Reading a nanobody interface on a DUF982 protein

The target, a DUF982 domain-containing protein from Fererhizobium litorale: MVLKVWDSPVVFVDGKGIETITSTSSALRYLIENWAPDCGPLHLMAREVCMDVLEDLADREDARAAFVAAIEELGGTLMQ

The starting binder, a nanobody: EVQLVESGGGLVQAGGSLRLSCVASGIDIGSALMAWYRQPPGNERDWVATIYKSLTEYADSVKGRFTVSRDNAKNTLYLQMNSLEPEDTATYYCWDYRKEIWGQGTLVTVSS

Modelled complex:
Amino acid sequence: MVLKVWDSPVVFVDGKGIETITSTSSALRYLIENWAPDCGPLHLMAREVCMDVLEDLADREDARAAFVAAIEELGGTLMQ
Amino acid sequence: EVQLVESGGGLVQAGGSLRLSCVASGIDIGSALMAWYRQPPGNERDWVATIYKSLTEYADSVKGRFTVSRDNAKNTLYLQMNSLEPEDTATYYCWDYRKEIWGQGTLVTVSS
Repeated sequence: MVLKVWDSPVVFVDGKGIETITSTSSALRYLIENWAPDCGPLHLMAREVCMDVLEDLADREDARAAFVAAIEELGGTLMQ
Repeated sequence: EVQLVESGGGLVQAGGSLRLSCVASGIDIGSALMAWYRQPPGNERDWVATIYKSLTEYADSVKGRFTVSRDNAKNTLYLQMNSLEPEDTATYYCWDYRKEIWGQGTLVTVSS
């Protein structure tokens, strides 16, 4: 199983509490499981980037950057 | 060193068009996750558009009027702005999500 673990995790607060995402595969699962009608276009973009990374068509750190953008779009509070 | 340099801004009448350019160095724009943002006078920066490979996404306020594109040979990102409105007046910036860098910005003024 290829997880595409990132150099540093993304830690943020969502409606369920503190979330920690460490890999592209975990990020994709989060994006799919937390889809809602009010999710914006960067949520969809992040899913596409994550899928490319898992297919070895993009750098894993691009998925991290796209995921951060999607969390900020949703109003999530990033912690570092 | 990574640099982004925007150009193409200016004064334009409402209903007009402009094409902005963002010349990149130190990164390969063809594989980069890139965006255009804008900062209206006295306001926060607002997201305008994002491009990743062939996928593009736009803010609702510009959808159908603005088109983002790139020329990989020139390592340049473009923003084609049509049907400009006074509300589009802002300094426009390109942004690299991975490197977390901004350009210096280019001012667009749309007069009625």

The site is mostly helical. It offers the nonpolar target residues P41, L42, M45, V49, A65, A66 and A69, the acids E48, D52, D62 and E72, and a loop carrying L57, A58 and D59. Residues are numbered sequentially along each chain, without an antibody numbering scheme. All structures and binding effects described here come from prediction, and none has been measured.

At the outset, the binder's framework W47 rests on target P41 and L42, and L33 in CDR1 on target A66. CDR2 covers the target's M45 and D52, while in CDR3, Y97 meets target A69 and R98 pairs with target D59 and D62. Every replacement is in the binder, and each mutant is compared with the parent, the best design so far.

Q: What happens with L to R at position 55 and E to W at position 57, both in CDR2?

A: The mutant comes out far ahead in the prediction and becomes the parent. L55 lay against target M45 and E48, whereas R55 forms salt bridges with target E48 and D52. E57 touched target P41 and M45; W57 covers target M45, E48 and V49 and hydrogen-bonds to E48. Binder Y52 also gains a hydrogen bond to target D62. A positive charge and a large ring plausibly suit this acid-edged nonpolar patch, though the credit belongs to the pair.

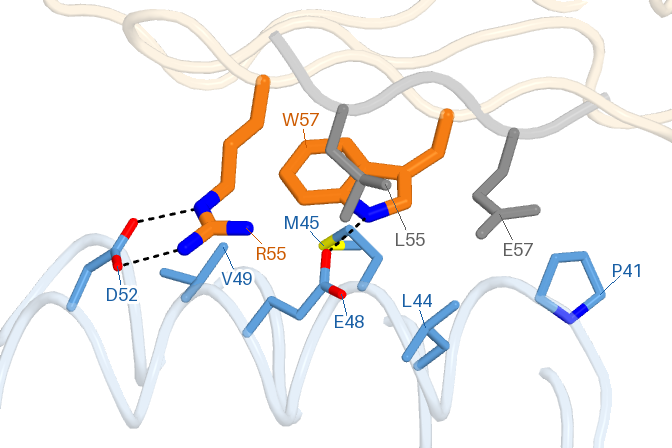
E to W at 57 and L to R at 55 near target M45, E48, V49 and D52, with old side chains gray, new ones orange and target residues blue. These views use one predicted model apiece and draw its polar contacts as dashes; some don't hold up in repeat predictions, and the text doesn't count them.

Q: How about K to W at position 53, R to Y at 55, Y to K at 97 and R to K at 98?

A: This scores far below the parent, and no reliable pose emerges. The replaced residues supplied contacts with target A58 and A69 and salt bridges to target E48, D52, D59 and D62. With so much altered, the cause cannot be singled out.

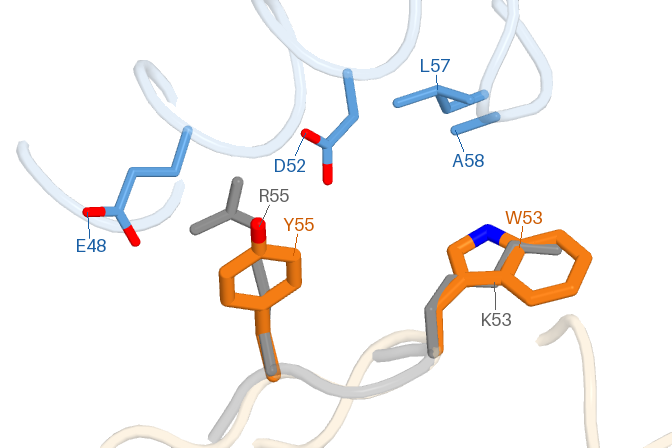
R to Y at 55 and K to W at 53, laid onto the parent's pose beside target E48, D52, L57 and A58.

Q: Suppose we make L to I at position 33, K to R at 53, R to L at 55 and W to E at 57?

A: The mutant ranks far worse. I33 moves from target A65 and A66 to V49 and D62, and R53 pairs with target D52. But positions 55 and 57 return to their starting contacts, and binder Y52 loses target D62. Undoing the earlier gain probably explains much of the drop.

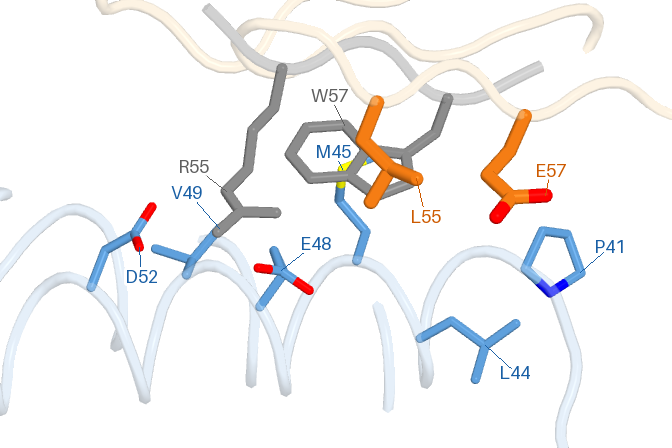
W to E at 57 and R to L at 55, with target P41, M45, E48, V49 and D52.

Q: What does E to R at position 100, in CDR3, do alone?

A: It is expected to help, and this mutant becomes the parent. E100 had no lasting contact with the target, while R100 makes a salt bridge with target E72. Reversing the charge appears to extend the interface to another acid.

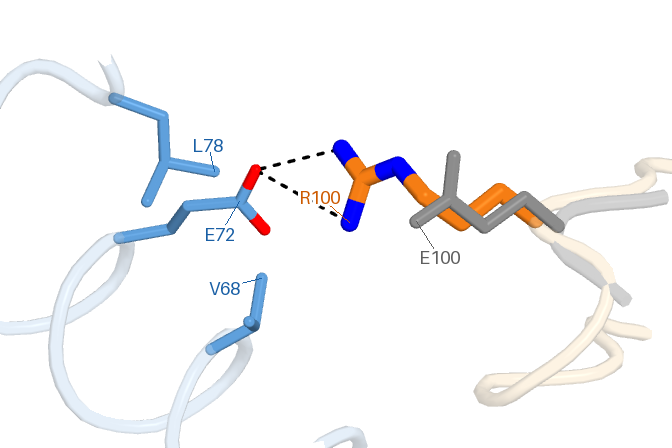
E to R at 100, with target V68, E72 and L78.

Q: And S to L at position 31, in CDR1?

A: It comes out far behind, with no dependable placement of the binder. S31 only grazed target D62, so lost contacts do not explain the result. An effect on the loop's shape is possible, but that is a guess.

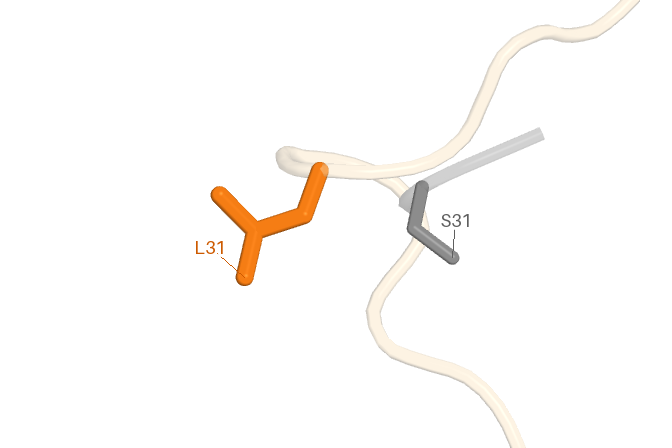
S to L at 31, with no target residue near enough to be drawn.

Q: What follows from W to Y at position 57?

A: The mutant ranks about level with the parent, which keeps W57. Tyrosine retains the packing on target M45 and the hydrogen bond to E48, but gives up target V49. Either aromatic ring bearing a hydrogen-bond donor seems to serve here.

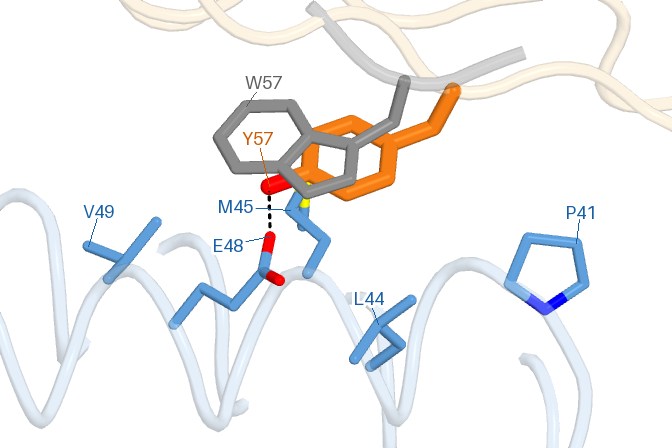
W to Y at 57, with target M45, E48 and V49.

Q: Consider L to E at position 33, Y to F at 52, R to H at 55 and R to S at 98. How do they fare?

A: They score far below the parent, and the binder finds no convincing pose. An acid replaces the leucine that lay on target A65 and A66, the hydroxyl that bonded to target D62 disappears, and two salt-bridging arginines go. Any of these could contribute.

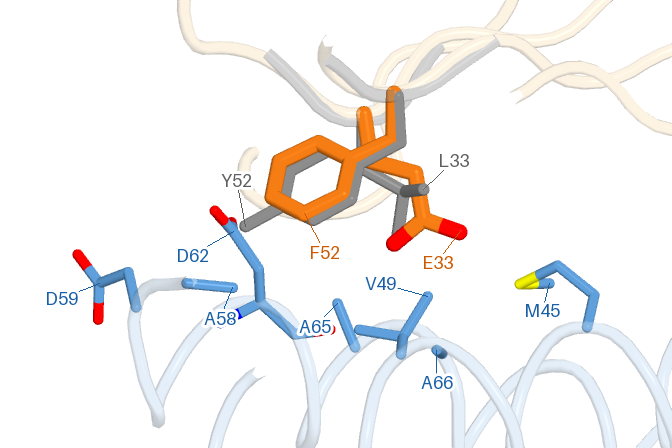
Y to F at 52 and L to E at 33, laid onto the parent's pose near target V49, D62, A65 and A66.

Q: What about R to M at position 55 with R to V at 98?

A: The pair is expected to hurt. M55 still touches target E48 but cannot form salt bridges with it or D52. V98 rests on target D62, where arginine paired with both D59 and D62. Binder K53 picks up target D52, yet binder Y52 loses its hydrogen bond to target D62. Lost charge pairing is a likely cause, though we cannot apportion it between the positions.

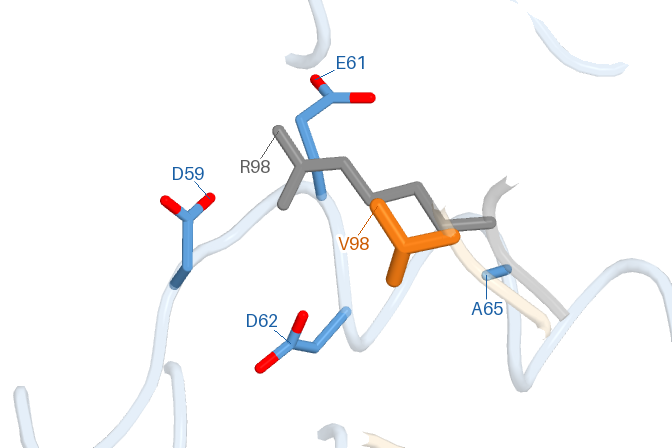
R to V at 98, with target D59, E61, D62 and A65.

Q: Where do S to Q at position 31 and Y to G at 97 leave us?

A: Far behind the parent in the prediction. Q31 brushes target D62 much as serine did. Y97, however, lay across target M45 and A69, and glycine merely skims A65. Uncovering that nonpolar surface is the more visible loss, although position 31 has already proved sensitive.

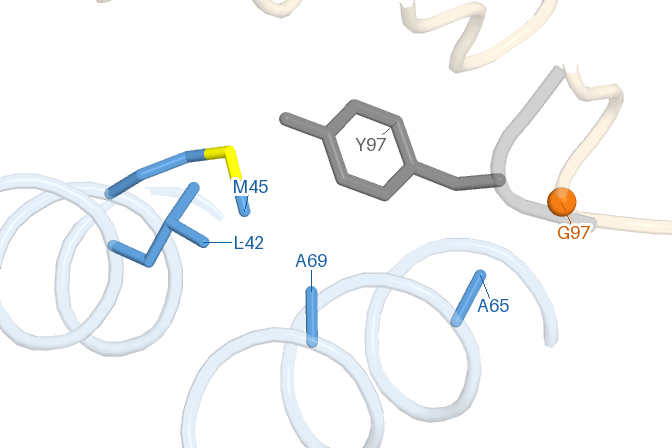
Y to G at 97, with target L42, M45, A65 and A69.

Q: What comes of L to I at position 33, Y to F at 52, K to E at 53 and R to K at 100?

A: The mutant ranks far worse, and its pose shifts. I33 makes only glancing contacts where leucine sat on target A65 and A66. F52 keeps its packing but cannot hydrogen-bond to target D62, and E53 leaves target A58. K100 loses target E72 and lands near target R64, a like charge. Several small mismatches may be adding up.

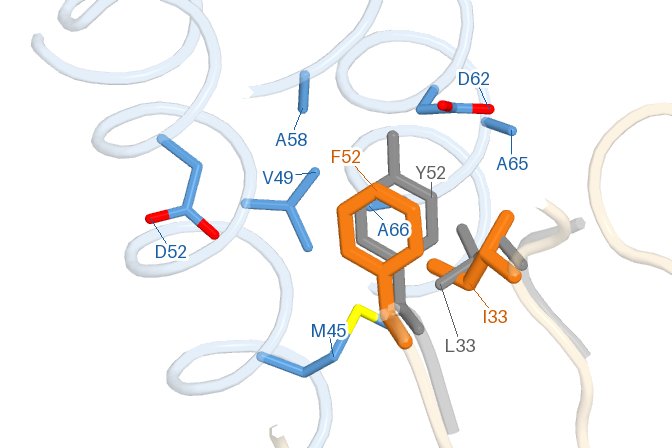
Y to F at 52 and L to I at 33, with target V49, A58, D62, A65 and A66.

Q: Take L to Y at position 33, Y to T at 97, R to A at 98 and R to W at 100. What is the outcome?

A: It scores far below the parent and yields no trustworthy pose. CDR3 gives up its ring on target M45 and A69 and its salt bridges to target D59, D62 and E72. That could be enough, so we learn little about tyrosine at 33.

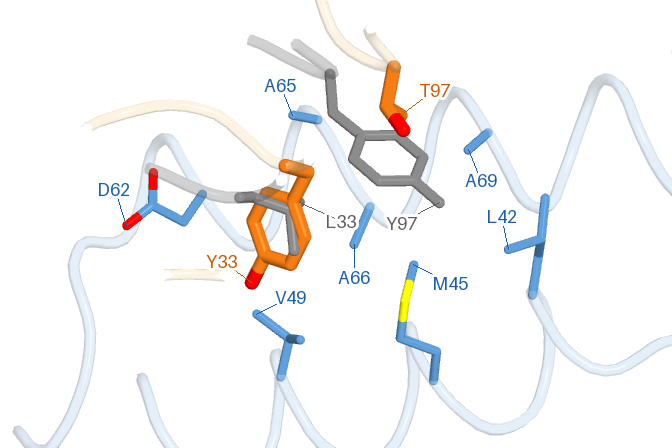
L to Y at 33 and Y to T at 97, with target M45, A65, A66 and A69.

Q: How does the binder respond to K to R at position 53, R to M at 55, W to E at 57 and R to V at 98?

A: It comes out far behind. R53 hydrogen-bonds to the backbone of target L57, but M55 and V98 lose the arginines' salt bridges. E57 gives up target V49 and the hydrogen bond to E48. The drop exceeds that with M55 and V98 alone, which points to position 57 without isolating it.

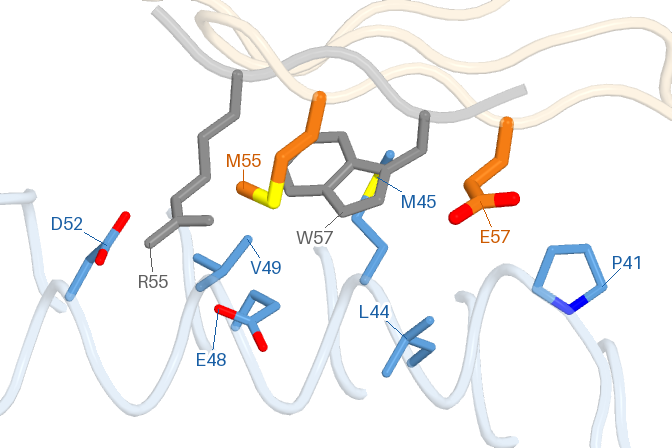
W to E at 57 and R to M at 55, with target P41, M45, E48, V49 and D52.

Q: What about L to F at position 33, M to L at 34, K to R at 53 and R to V at 98?

A: This mutant ranks better and becomes the parent. F33 keeps leucine's contacts with target A65 and A66 and adds M45 and D62. Position 34 has no stable target contact either way, and R53 lies on target A58 as lysine did. V98 abandons the salt bridges to target D59 and D62, so these are evidently dispensable in this setting. The broader ring at 33 is the likeliest benefit, but it is never tested alone.

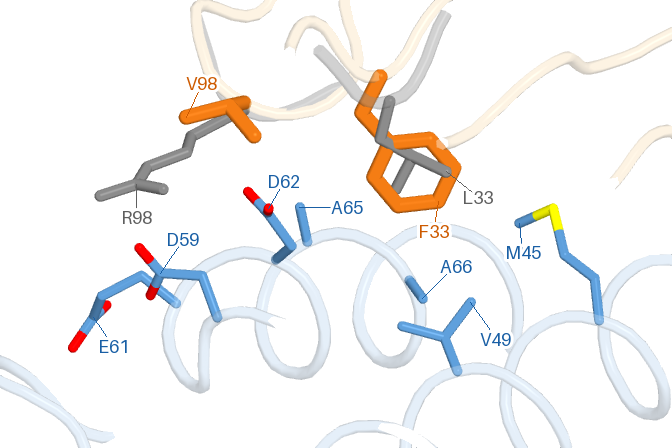
L to F at 33 and R to V at 98, with target M45, D59, D62, A65 and A66.

Q: What does R to E at position 100 do to this parent?

A: It is expected to hurt. The salt bridge to target E72 vanishes, and glutamate finds no regular partner. Single replacements in both directions now support arginine here.

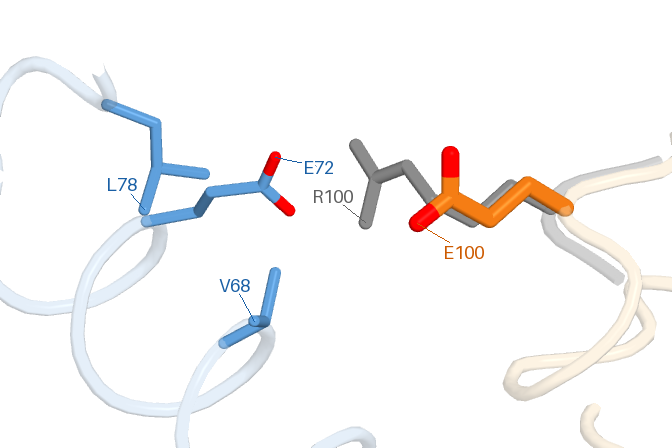
R to E at 100, with target V68, E72 and L78.

Q: Suppose we combine F to R at position 33, T to I at 50, R to T at 55 and R to K at 100?

A: The result scores far below the parent, without a credible pose. A charge replaces the ring over target M45, A65 and A66, and threonine cannot reproduce the salt bridges to target E48 and D52. The effects of I50, where threonine met target M45, and of K100, where arginine met target E72, remain unresolved.

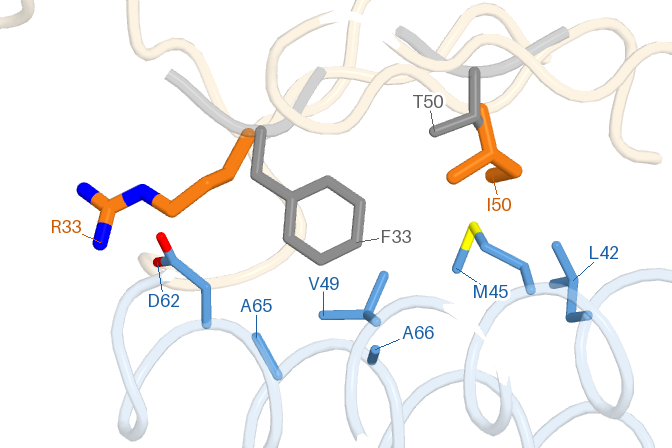
F to R at 33 and T to I at 50, laid onto the parent's pose near target L42, M45, A65 and A66.

Q: How do F to L at position 33, Y to S at 52, Y to L at 97 and V to Y at 98 compare?

A: They rank far worse. Y98 adds packing and hydrogen bonds around target D62, which valine scarcely reached. Yet L33 retains only target D62, S52 lets go of the target, and L97 trades target M45 and A69 for A65. The new ring apparently cannot offset those removed.

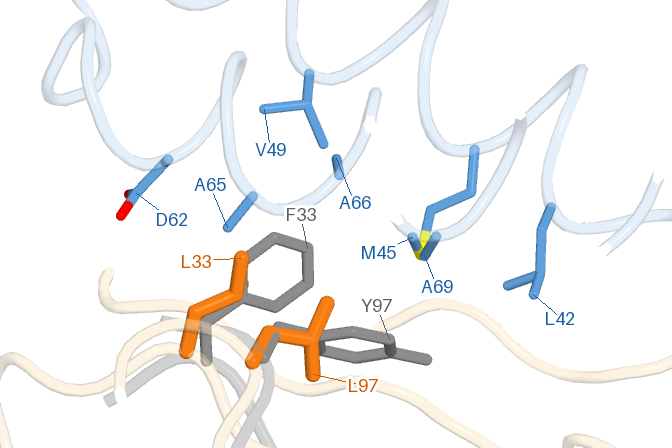
F to L at 33 and Y to L at 97, with target M45, D62, A65, A66 and A69.

Q: And R to Q at position 55 with Y to K at 97?

A: This comes out far behind, and the prediction settles on no firm pose. Glutamine lacks the charge that paired with target E48 and D52, while lysine brings a charge to where tyrosine covered target M45 and A69. Both look poorly matched.

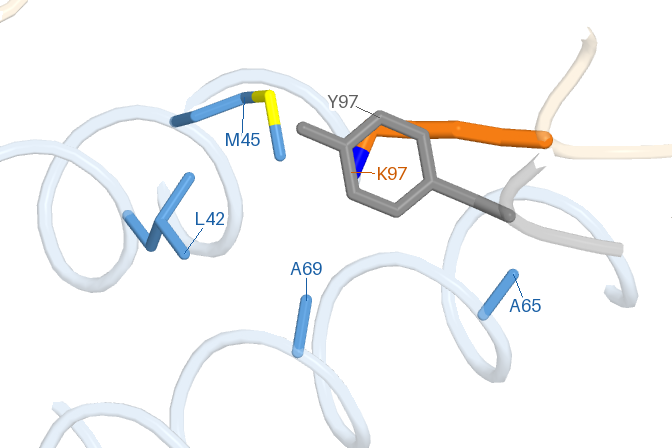
Y to K at 97, with target L42, M45, A65 and A69.

Q: What happens with F to V at position 33 and W to I at 57?

A: The mutant scores far below the parent and cannot be placed with confidence. Both rings lay on target M45, and W57 also bonded to target E48. The replacements are still hydrophobic, which suggests that size, shape or that hydrogen bond matters too.

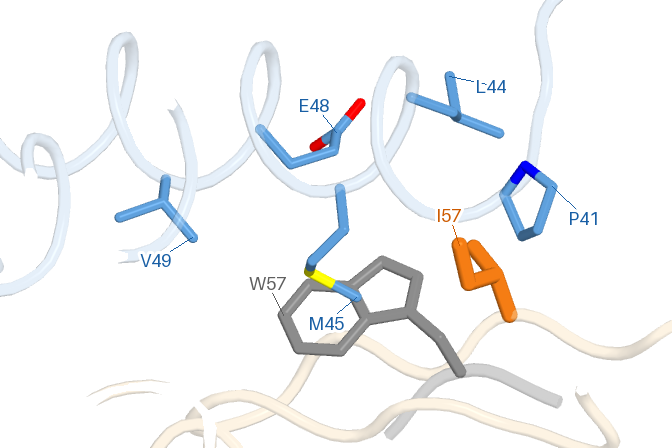
W to I at 57, with target P41, M45, E48 and V49.

Q: What is the effect of W to E at position 57 with V to R at 98?

A: It ranks worse. R98 regains its salt bridges to target D59 and D62, but E57 loses target V49 and places a negative charge near target E48, where tryptophan made a hydrogen bond. Binder F33 also loses target D62, and binder Y52 and R53 lose target A58. The restored bridges seem insufficient to compensate.

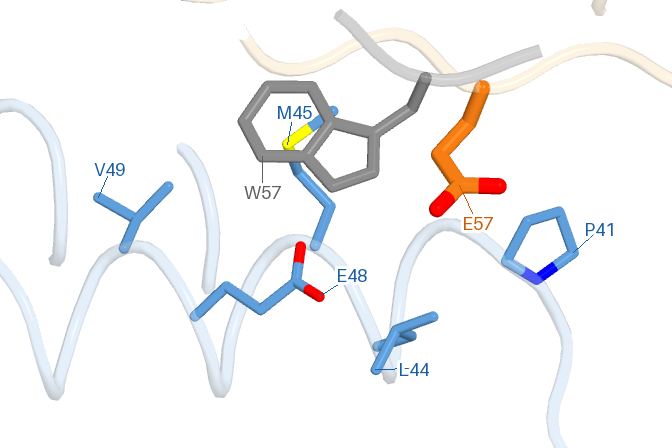
W to E at 57, with target P41, M45, E48 and V49.

The best design overall carries F33, L34, R53, R55, W57, V98 and R100. It ranks far better than the start, and its predicted interface is confident.

Its sequence: EVQLVESGGGLVQAGGSLRLSCVASGIDIGSAFLAWYRQPPGNERDWVATIYRSRTWYADSVKGRFTVSRDNAKNTLYLQMNSLEPEDTATYYCWDYVKRIWGQGTLVTVSS

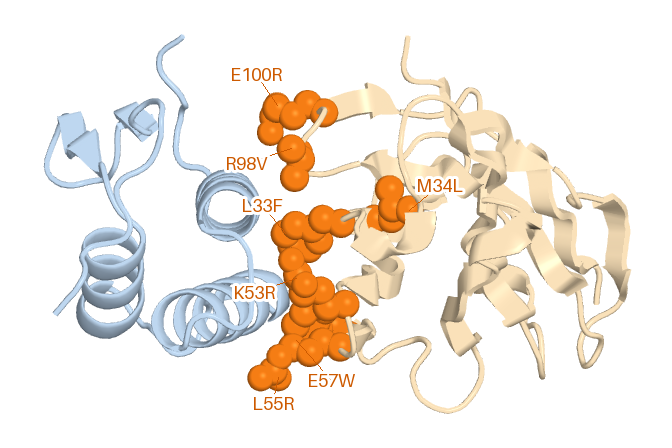
The whole final complex, with the target pale blue, the binder pale orange and side chains that differ from the start as orange spheres.

For this target, the predictions favor aromatic side chains over the nonpolar surface around its M45. These are F33 reaching target A65 and A66, Y97 on target A69, and W or Y at 57 hydrogen-bonding to target E48. Binder Y52 adds packing on target V49 and A58 and a hydrogen bond to D62, while binder W47, never varied, covers target P41 and L42.

Around that core, they favor arginine at 55 for target E48 and D52, and at 100 for target E72. Position 100 has the cleanest evidence, since most other preferences come from combined replacements. The best design manages without a charge at 98. The predictions argue against acids at 57 or 100, leucine at 31, and exchanging the central rings for small, aliphatic or charged side chains.